Interviewer: The site on this SLH domain-containing protein from Candidatus Carbobacillus altaicus mixes greasy, methionine-rich helices with charged arginines and neighbouring loops. How does a nanobody satisfy such different chemistries at once?

The target sequence is: MSGTSPGFFRPNDQVTREQAAIMIARAMNLKLPATPDAARATLAKVFVDTNQMNVYALPAIAAVYKAGLMEGSPLDPNAKKTMYAFNPRASITRAEMAVILQKMMIQMKKLPKQ

The starting nanobody is: QVQLQESGGGLVAAGGSLRLSCAASGNIIRLFDFGWYRQAPGKERELVASISTGGTTNYADSVKGRFTISRDNAKNTVYLAMASLKPEDTAVYYCAAFLGLFDPSGRLVGGFVDYWGQGTQVTVSS

Modelled complex:
């Protein structure tokens, strides 16, 4: 489908999870925390890996998490209570992105357009 | 869930004009960046024009000044106006909806494309 020629956008190029958060927050026009520090404080209550998030991505990650559009992986999937890893530098898969896109479209329709 | 339907292709003489349309289902056009891609026989599919959710446009050098991409969010439709057509513009043209990653100059440098139209043939005769 897409080529690998220099200078051309290639569909399905690798996108990290924090880049996806930026793209999603922009697409949904989500309200962002006022500062990266405010975003980190919120995220640190849930995620163990906020120090691996780029500063420019922190507000978008916080926004997509608050909107329920992206989630993390539990550190202990068998525990009833656990912290999570967001994995900001991991590549997002097509399957993961498809799930997020579905959630985005559902949220757009929560107002009375059923 | 998202379906894209291109229209407006056909046979046109060199120097002529066509306007392609891409209708998006689901009233979701404002969520996505859009691009027009083309694929000539034996060649890779290439992006020729893109338009962001905010209206910022980008063009391949080969079509700059001749093609214009636009969007009408109220009609859930994206357009590609093609003027001064050349035989080398002959290709199947595809509409795509994607979430783009943009550099500070507004150039599309990455993104994720999950929705494609079926394509519409444009043939430019000499």
């Amino acid at each position: 489908m897409s080529g690998t020629s220099p200078g051309f956008f290639r569909p399905n190029d690798q996108v990290t999870r924090e880049q996806a958060a930026i793209m999603i927050a922009r697409a949904m026009n989500l309200k962002l925390p006022a500062t990266p520090d405010a975003a980190r404080a919120t995220l640190a209550k849930v995620f163990v890996d906020t120090n691996q998030m780029n500063v420019y991505a922190l507000p978008a990650i916080a926004a997509v998490y608050k909107a329920g559009l992206m989630e993390g992986s539990p550190l202990d999937p068998n525990a009833k209570k656990t912290m999570y890893a967001f994995n900001p530098r991991a590549s997002i898969t097509r399957a993961e992105m498809a799930v997020i896109l579905q959630k985005m479209m559902i949220q757009m329709k929560k107002l009375p357009k059923q | 869930q998202v379906q894209l339907q291109e229209s407006g292709g056909g046979l046109v003489a060199a120097g002529g004009s066509l306007r392609l349309s891409c209708a998006a289902s689901g009233n979701i056009i404002r969520l996505f960046d859009f691009g027009w891609y083309r694929q000539a026989p034996g060649k890779e599919r290439e992006l020729v024009a893109s338009i962001s959710t905010g209206g910022t446009t980008n063009y391949a050098d080969s079509v700059k000044g001749r093609f214009t991409i636009s969007r009408d969010n109220a009609k859930n439709t994206v357009y590609l106006a093609m003027a001064s057509l050349k035989p080398e513009d002959t290709a199947v043209y595809y509409c795509a909806a994607f979430l783009g990653l943009f550099d500070p100059s507004g150039r599309l440098v990455g993104g994720f494309v999950d929705y494609w139209g079926q394509g519409t043939q444009v043939t430019v005769s000499s």

Designer: It starts with hydrophobic side chains from CDR1 and CDR3 against the helices, while its Asp33 and Asp114 form salt bridges with target Arg26 and Arg94, respectively. Numbering is sequential along each chain, not by an antibody scheme. All structures and outcomes here are model predictions, untested by experiment.

Interviewer: Each candidate carries swaps in the binder and is compared with its parent, the best design so far. Could glycine 106 to asparagine, at a CDR3 position with no steady target contact, cost some predicted grip?

Designer: Yes, the predicted grip loosens sharply, and no reliable pose emerges. Contacts don't explain it; the loop may need glycine's flexibility.

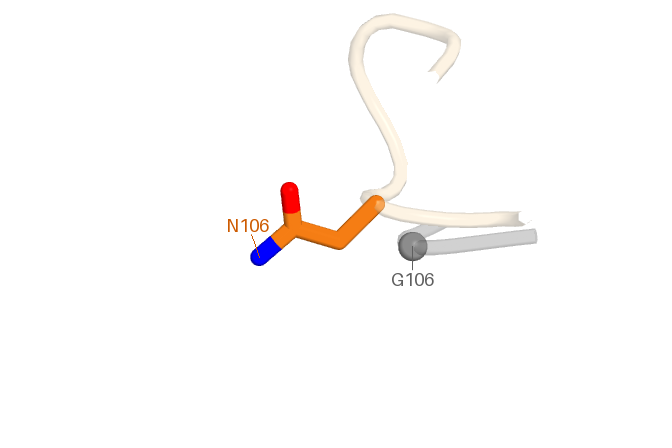
Glycine 106 to asparagine, overlaid on the parent's pose, with the old side chain gray, the new orange, and no target residue (otherwise blue) near enough to draw. These views use one predicted model apiece and draw its polar contacts as dashes; the text goes by what most predictions agree on, which may be fewer bonds.

Interviewer: Would leucine 31 to tyrosine, leucine 101 to alanine and valine 113 to aspartate improve on the parent? The first touches target Met28, Met104 and Met108, the second Gln19 and Met23, the third Phe9 and Pro11.

Designer: No, a large predicted setback, with no dependable pose. Each could disturb nonpolar packing, through bulk, a gap or a charge, but their effects can't be separated.

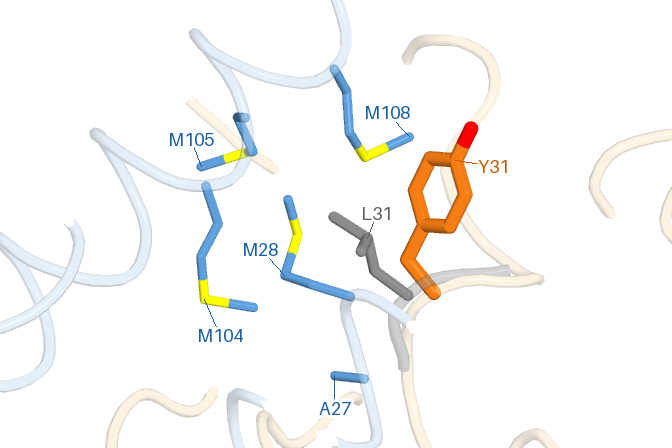
Leucine 31 to tyrosine, overlaid on the parent's pose, near target Met28, Met104 and Met108.

Interviewer: In CDR3, Phe112 rests on target Arg94 and Met97. Is phenylalanine 112 to leucine predicted to strengthen or weaken binding?

Designer: Predicted to weaken it, leaving the pose uncertain. Leucine probably can't replace the ring's broad face.

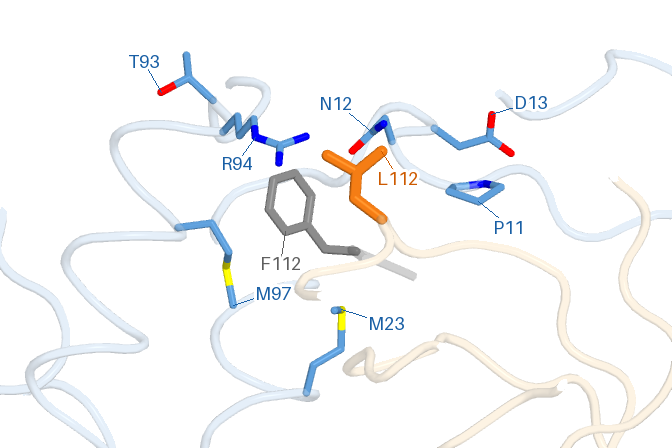
Phenylalanine 112 to leucine, overlaid on the parent's pose, near target Met23, Arg94 and Met97.

Interviewer: Is predicted binding enhanced by leucine 99 to phenylalanine, where CDR3 meets target Met23, Met97 and Leu101?

Designer: No, predicted binding is greatly diminished, and the model can't place the binder with confidence. A rigid ring may be too bulky there in this pose.

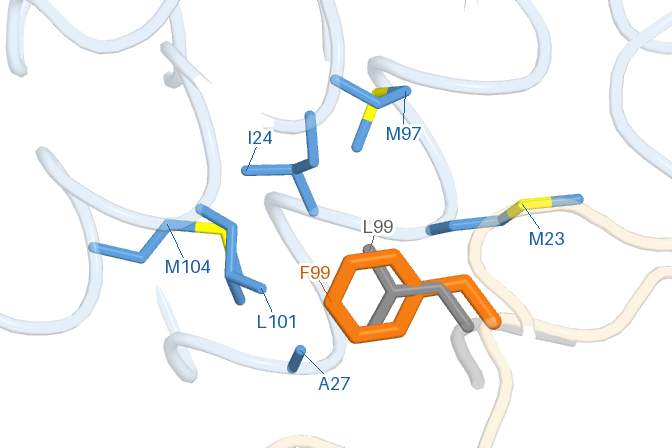
Leucine 99 to phenylalanine, with target Met23, Met97 and Leu101.

Interviewer: Would phenylalanine 102 to tyrosine, glycine 110 to asparagine and glycine 111 to serine be expected to raise or lower binding? Phe102 lies against target Arg26; both glycines graze target Phe9, and Gly111 also brushes Asn12, Val15 and Met23.

Designer: Expected to lower it. In a different pose, Tyr102 touches target Arg10 and makes a backbone-to-backbone hydrogen bond with target Phe9, while the other new residues find no steady partner. The swaps may jointly reshape CDR3.

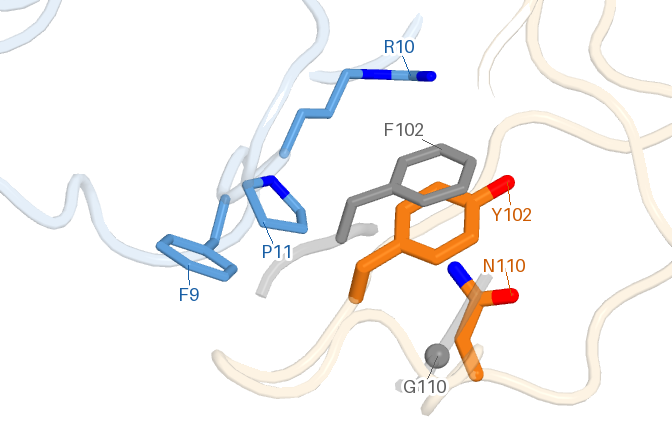
Phenylalanine 102 to tyrosine and glycine 110 to asparagine, with the parent overlaid on the candidate's pose, near target Phe9, Arg10 and Pro11.

Interviewer: Predict the consequence of phenylalanine 98 to leucine, where CDR3 leans on target Phe9.

Designer: Probably much weaker engagement, with no convincing pose. Ring-to-ring contact seems to matter, though the ring may also support the loop.

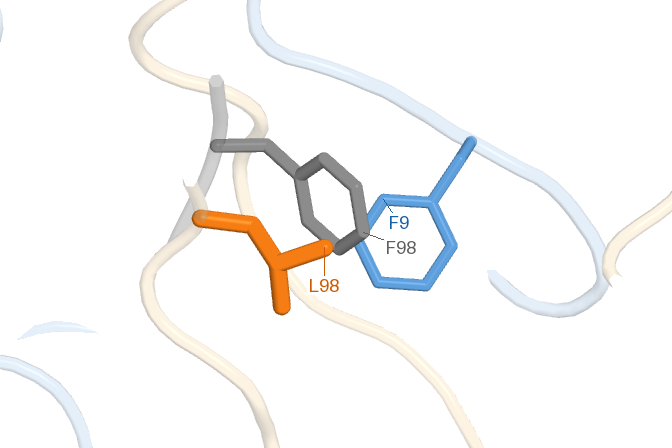
Phenylalanine 98 to leucine, with target Phe9.

Interviewer: Could glycine 111 to lysine cost some predicted grip? That glycine only skims target Phe9, Asn12, Val15 and Met23.

Designer: No, the predicted grip stays about as before, so the parent stays too. Lys111 brushes target Asn12, Asp13, Val15 and Met23, while binder Leu99 loses target Leu101 and binder Val113 loses target Pro11. The flexible chain seems to find room without a firm partner.

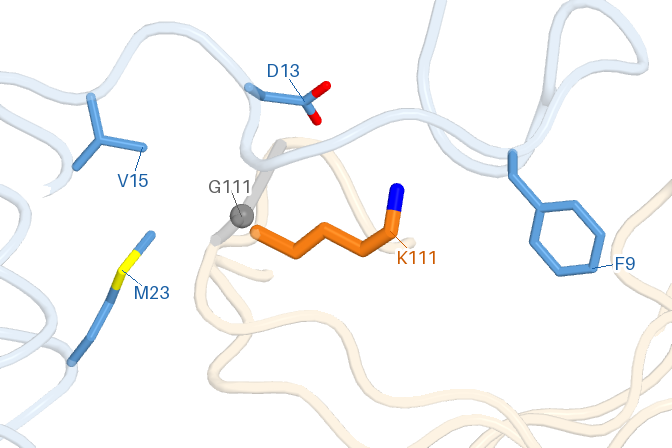
Glycine 111 to lysine, with target Phe9, Asp13, Val15 and Met23.

Interviewer: Would leucine 31 to phenylalanine, glycine 100 to tyrosine and glycine 110 to alanine be an improvement? Leu31 sits on target Met28, Met104 and Met108; Gly100 grazes target Met23 and Arg26, and Gly110 target Phe9.

Designer: No, a severe predicted setback, without a trustworthy pose. All three add bulk, so crowding is plausible, but none can be singled out.

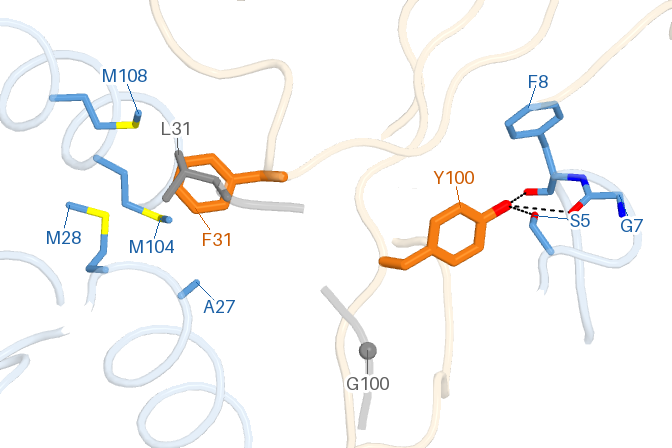
Leucine 31 to phenylalanine and glycine 100 to tyrosine, with target residues including Phe8, Met28, Met104 and Met108.

Interviewer: In CDR2, Gly54 has no steady target contact. Is glycine 54 to arginine predicted to strengthen or weaken binding?

Designer: Predicted to strengthen it greatly, and this becomes the parent. Arg54 lies near target Arg26, a like charge, so its contacts don't explain the gain. The pose shifts, perhaps to a better overall fit: binder Leu101 gains target Ile22, although binder Leu99 loses target Leu101, binder Val113 loses target Pro11, and binder Asp114 loses its salt bridge.

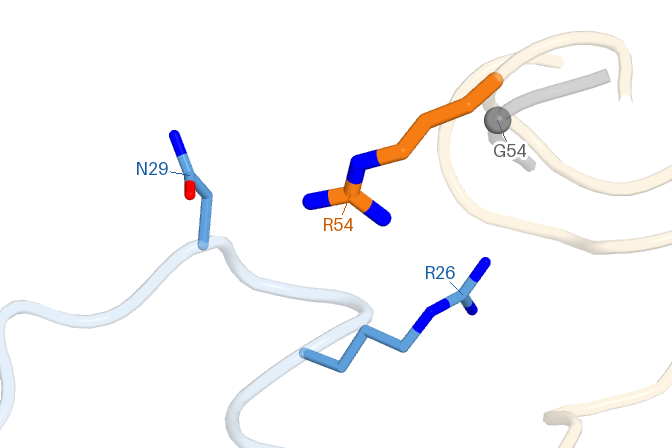
Glycine 54 to arginine, with target Arg26 and Asn29.

Interviewer: Is predicted binding enhanced by arginine 54 to glycine, leucine 99 to phenylalanine and glycine 111 to proline? Arg54 neighbours target Arg26, Leu99 now touches target Met23, Met97 and Met104, and Gly111 skims target Phe9, Val15 and Met23.

Designer: No, predicted binding is essentially unaltered, and the parent is kept. The pose differs: Gly54 has no steady contact, Phe99 meets target Met97, Leu101 and Met104, and Pro111 meets target Ser5 and Phe9. This arrangement may give the ring room.

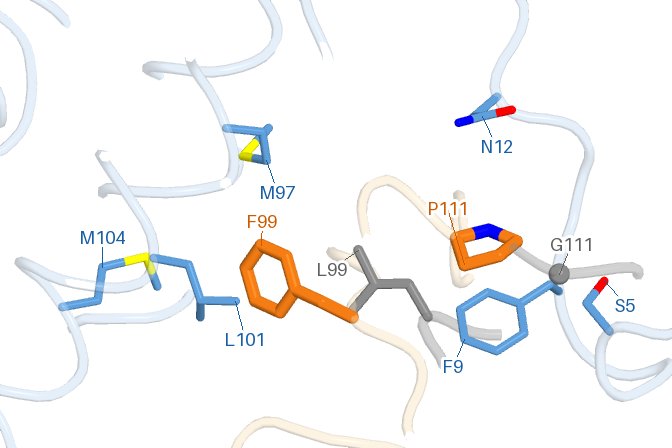
Leucine 99 to phenylalanine and glycine 111 to proline, with the parent overlaid on the candidate's pose, near target Ser5, Phe9, Met97 and Met104.

Interviewer: Would leucine 31 to threonine be expected to raise or lower binding? This CDR1 leucine now contacts target Ala27, Met104 and Met108.

Designer: Expected to lower it sharply, with no settled pose. In this parent, a shorter, more polar residue may cover the methionines poorly.

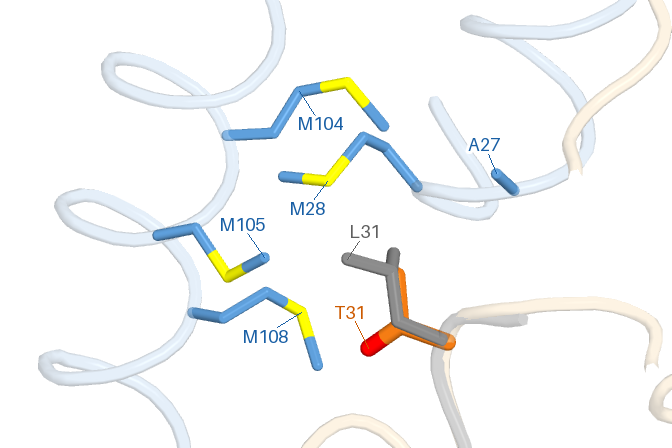
Leucine 31 to threonine, overlaid on the parent's pose, near target Ala27, Met104 and Met108.

Interviewer: Predict the consequence of glycine 106 to asparagine in this parent, where the glycine still lacks a steady contact.

Designer: Probably weaker engagement. Asn106 finds no partner either, but the pose shifts and binder Phe112 loses target Val15 and Ile92. That suggests an indirect effect through loop shape.

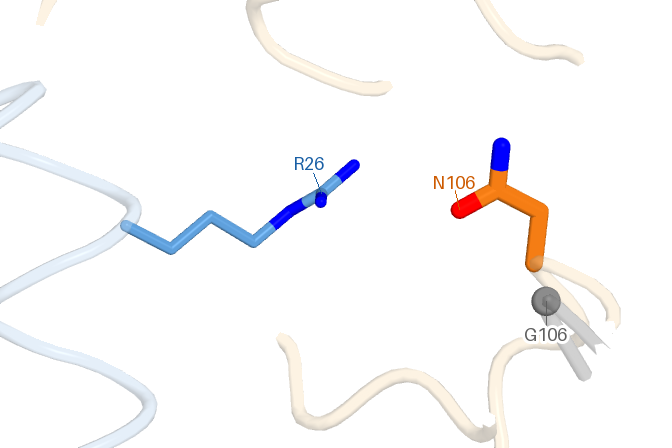
Glycine 106 to asparagine, with target Arg26.

Interviewer: Could leucine 99 to tryptophan, against target Met23, Met97 and Met104, cost some predicted grip?

Designer: Yes, the predicted grip loosens badly, and the pose is unresolved. The double ring probably exceeds the available space.

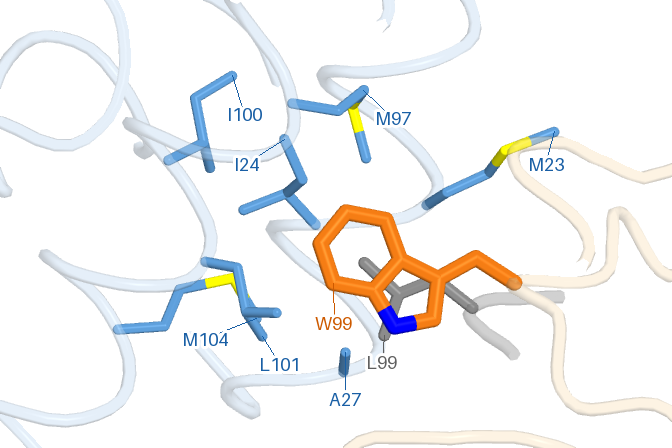
Leucine 99 to tryptophan, with target Met23, Met97, Leu101 and Met104.

Interviewer: Would phenylalanine 32 to tryptophan, arginine 54 to serine and glycine 111 to tyrosine improve matters? In CDR1, Phe32 touches target Leu101 and Met105; Arg54 neighbours target Arg26; Gly111 grazes target Phe9, Val15 and Met23.

Designer: No, a major predicted setback, with no reliable placement. Added bulk, the lost arginine or both could be responsible.

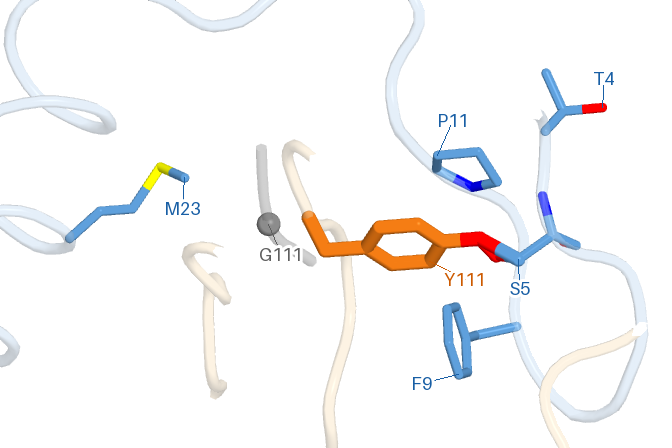
Glycine 111 to tyrosine, with target Phe9, Pro11 and Met23.

Interviewer: Is leucine 99 to phenylalanine alone predicted to strengthen or weaken this parent's binding? The leucine still meets target Met23, Met97 and Met104.

Designer: Predicted to weaken it greatly, with no clear pose. The ring's earlier tolerance apparently depends on the accompanying swaps and different pose.

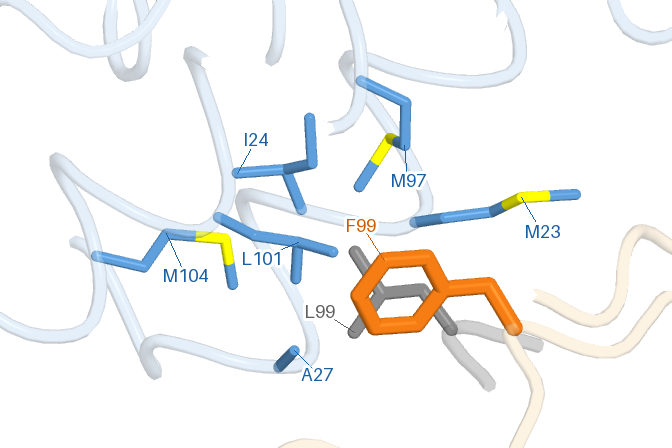
Leucine 99 to phenylalanine, with target Met23, Met97 and Met104.

Interviewer: Is predicted binding enhanced by aspartate 114 to leucine? This CDR3 aspartate now just rests against target Leu101.

Designer: Yes, enhanced in the prediction, giving a new parent. Leu114 contacts target Met97 and Leu101, and binder Val113 regains target Pro11, though binder Leu99 loses target Met104. With the salt bridge already gone, leucine likely suits this greasy patch better than an unpaired charge.

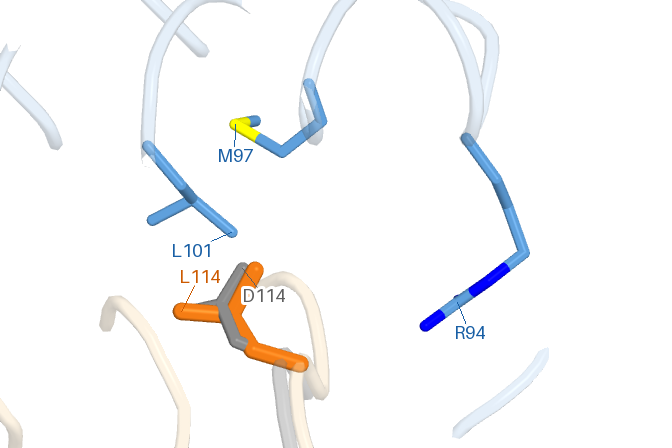
Aspartate 114 to leucine, with target Arg94, Met97 and Leu101.

Interviewer: Would leucine 108 to arginine, glycine 110 to tryptophan and tyrosine 115 to isoleucine be expected to raise or lower binding? Leu108 lies on target Phe9, Gly110 brushes target Met1 and Phe9, and Tyr115 touches target Met105.

Designer: Expected to lower it considerably, leaving no credible pose. Charge and bulk beside target Phe9 are suspects, as is the lost tyrosine ring.

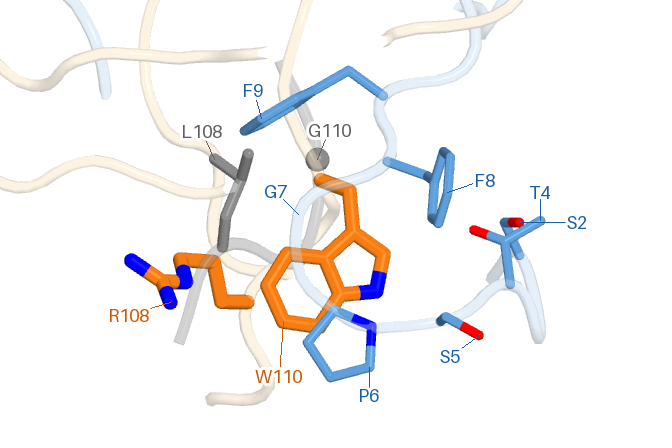
Glycine 110 to tryptophan and leucine 108 to arginine, with target Gly7, Phe8 and Phe9.

Interviewer: Predict the consequence of leucine 31 to threonine, threonine 53 to glutamine and threonine 56 to isoleucine. Leu31 touches target Ala27 and Met108; in CDR2, Thr53 grazes target Arg26 and Thr56 has no steady contact.

Designer: Probably stronger engagement, so all three carry forward. Thr31 keeps leucine's contacts, Gln53 rests on target Ala27 and hydrogen-bonds to its backbone, and Ile56 has no steady partner. Binder Phe32, Arg54 and Tyr115 gain packing with target Met104, Arg26 and Leu101, respectively, while binder Asp33 loses its salt bridge and binder Val113 a backbone hydrogen bond to target Arg94. Glutamine's reach may help, but no swap is isolated here, and Thr31 alone fares badly in an earlier parent.

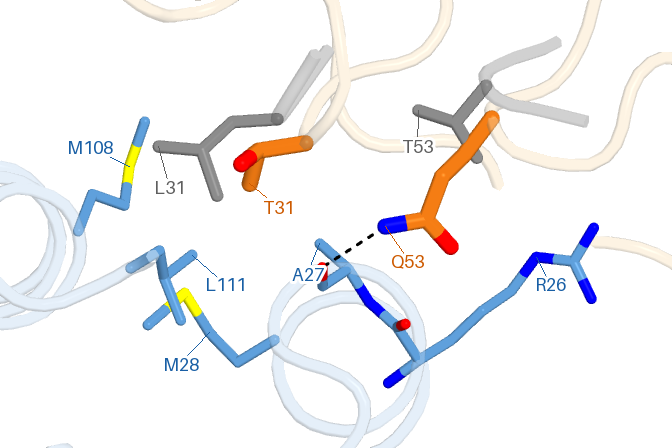
Leucine 31 to threonine and threonine 53 to glutamine, with target Arg26, Ala27 and Met108.

Interviewer: Could phenylalanine 102 to tryptophan, phenylalanine 112 to leucine and valine 113 to leucine cost some predicted grip? The first touches target Arg26, the second Val15, Ile92, Arg94 and Met97, the third Phe9 and Pro11.

Designer: Yes, the predicted grip loosens greatly. The pose shifts: Trp102 stays on target Arg26, Leu112 trades target Arg94 for Met23, and Leu113 exchanges its packing for a backbone hydrogen bond with target Gly7. Binder Arg30 also loses target Gln114. Losing the ring at 112 plausibly contributes, since that swap alone is also unfavorable.

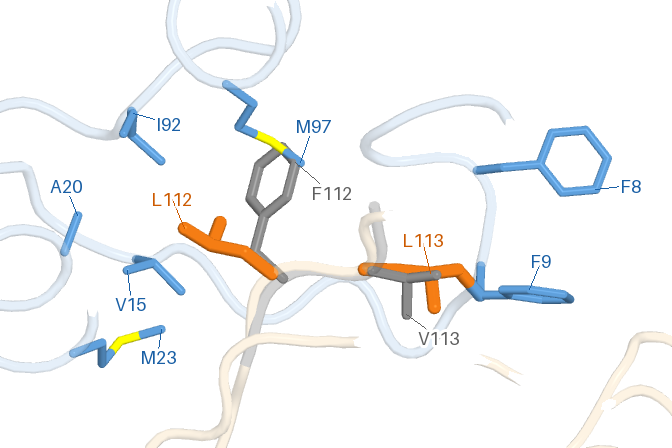
Phenylalanine 112 to leucine and valine 113 to leucine, with target Phe9, Val15, Met23, Ile92 and Met97.

Interviewer: Which design comes out best overall?

Designer: The one carrying Thr31, Gln53, Arg54, Ile56 and Leu114. It has a confidently modelled interface and far better predicted binding than the start.

Its sequence is: QVQLQESGGGLVAAGGSLRLSCAASGNIIRTFDFGWYRQAPGKERELVASISQRGITNYADSVKGRFTISRDNAKNTVYLAMASLKPEDTAVYYCAAFLGLFDPSGRLVGGFVLYWGQGTQVTVSS

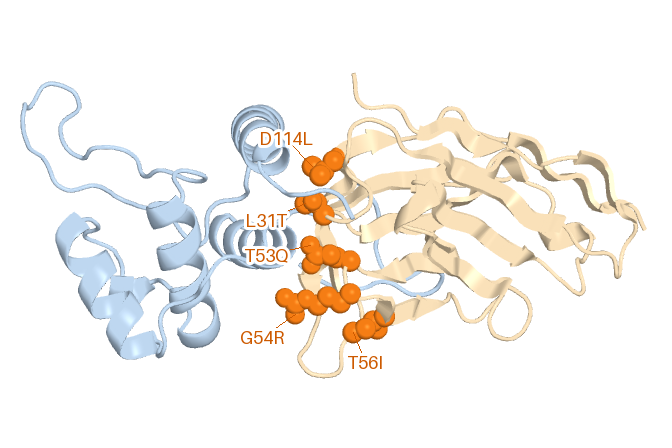
The final complex, with the target pale blue, the binder pale orange and side chains that differ from the start as orange spheres.

Interviewer: So what does this target want from a binder?

Designer: The predictions favor fitted nonpolar packing, led by CDR3: phenylalanine at binder position 98 against target Phe9, phenylalanine at 112 against target Val15, Ile92, Arg94 and Met97, and leucines at 99 and 114 beside target Met97. Binder Phe32, Leu101, Phe102, Leu108 and Val113 extend that surface, though none is varied alone.

In CDR2, they favor arginine at 54 despite the nearby like charge, and glutamine at 53 together with Thr31 and Ile56. Neither starting salt bridge appears essential. They argue against shrinking the rings at 98 and 112, putting an aromatic at 99 without other changes, or replacing the glycine at 106 with asparagine, even though it has no steady contact with the target.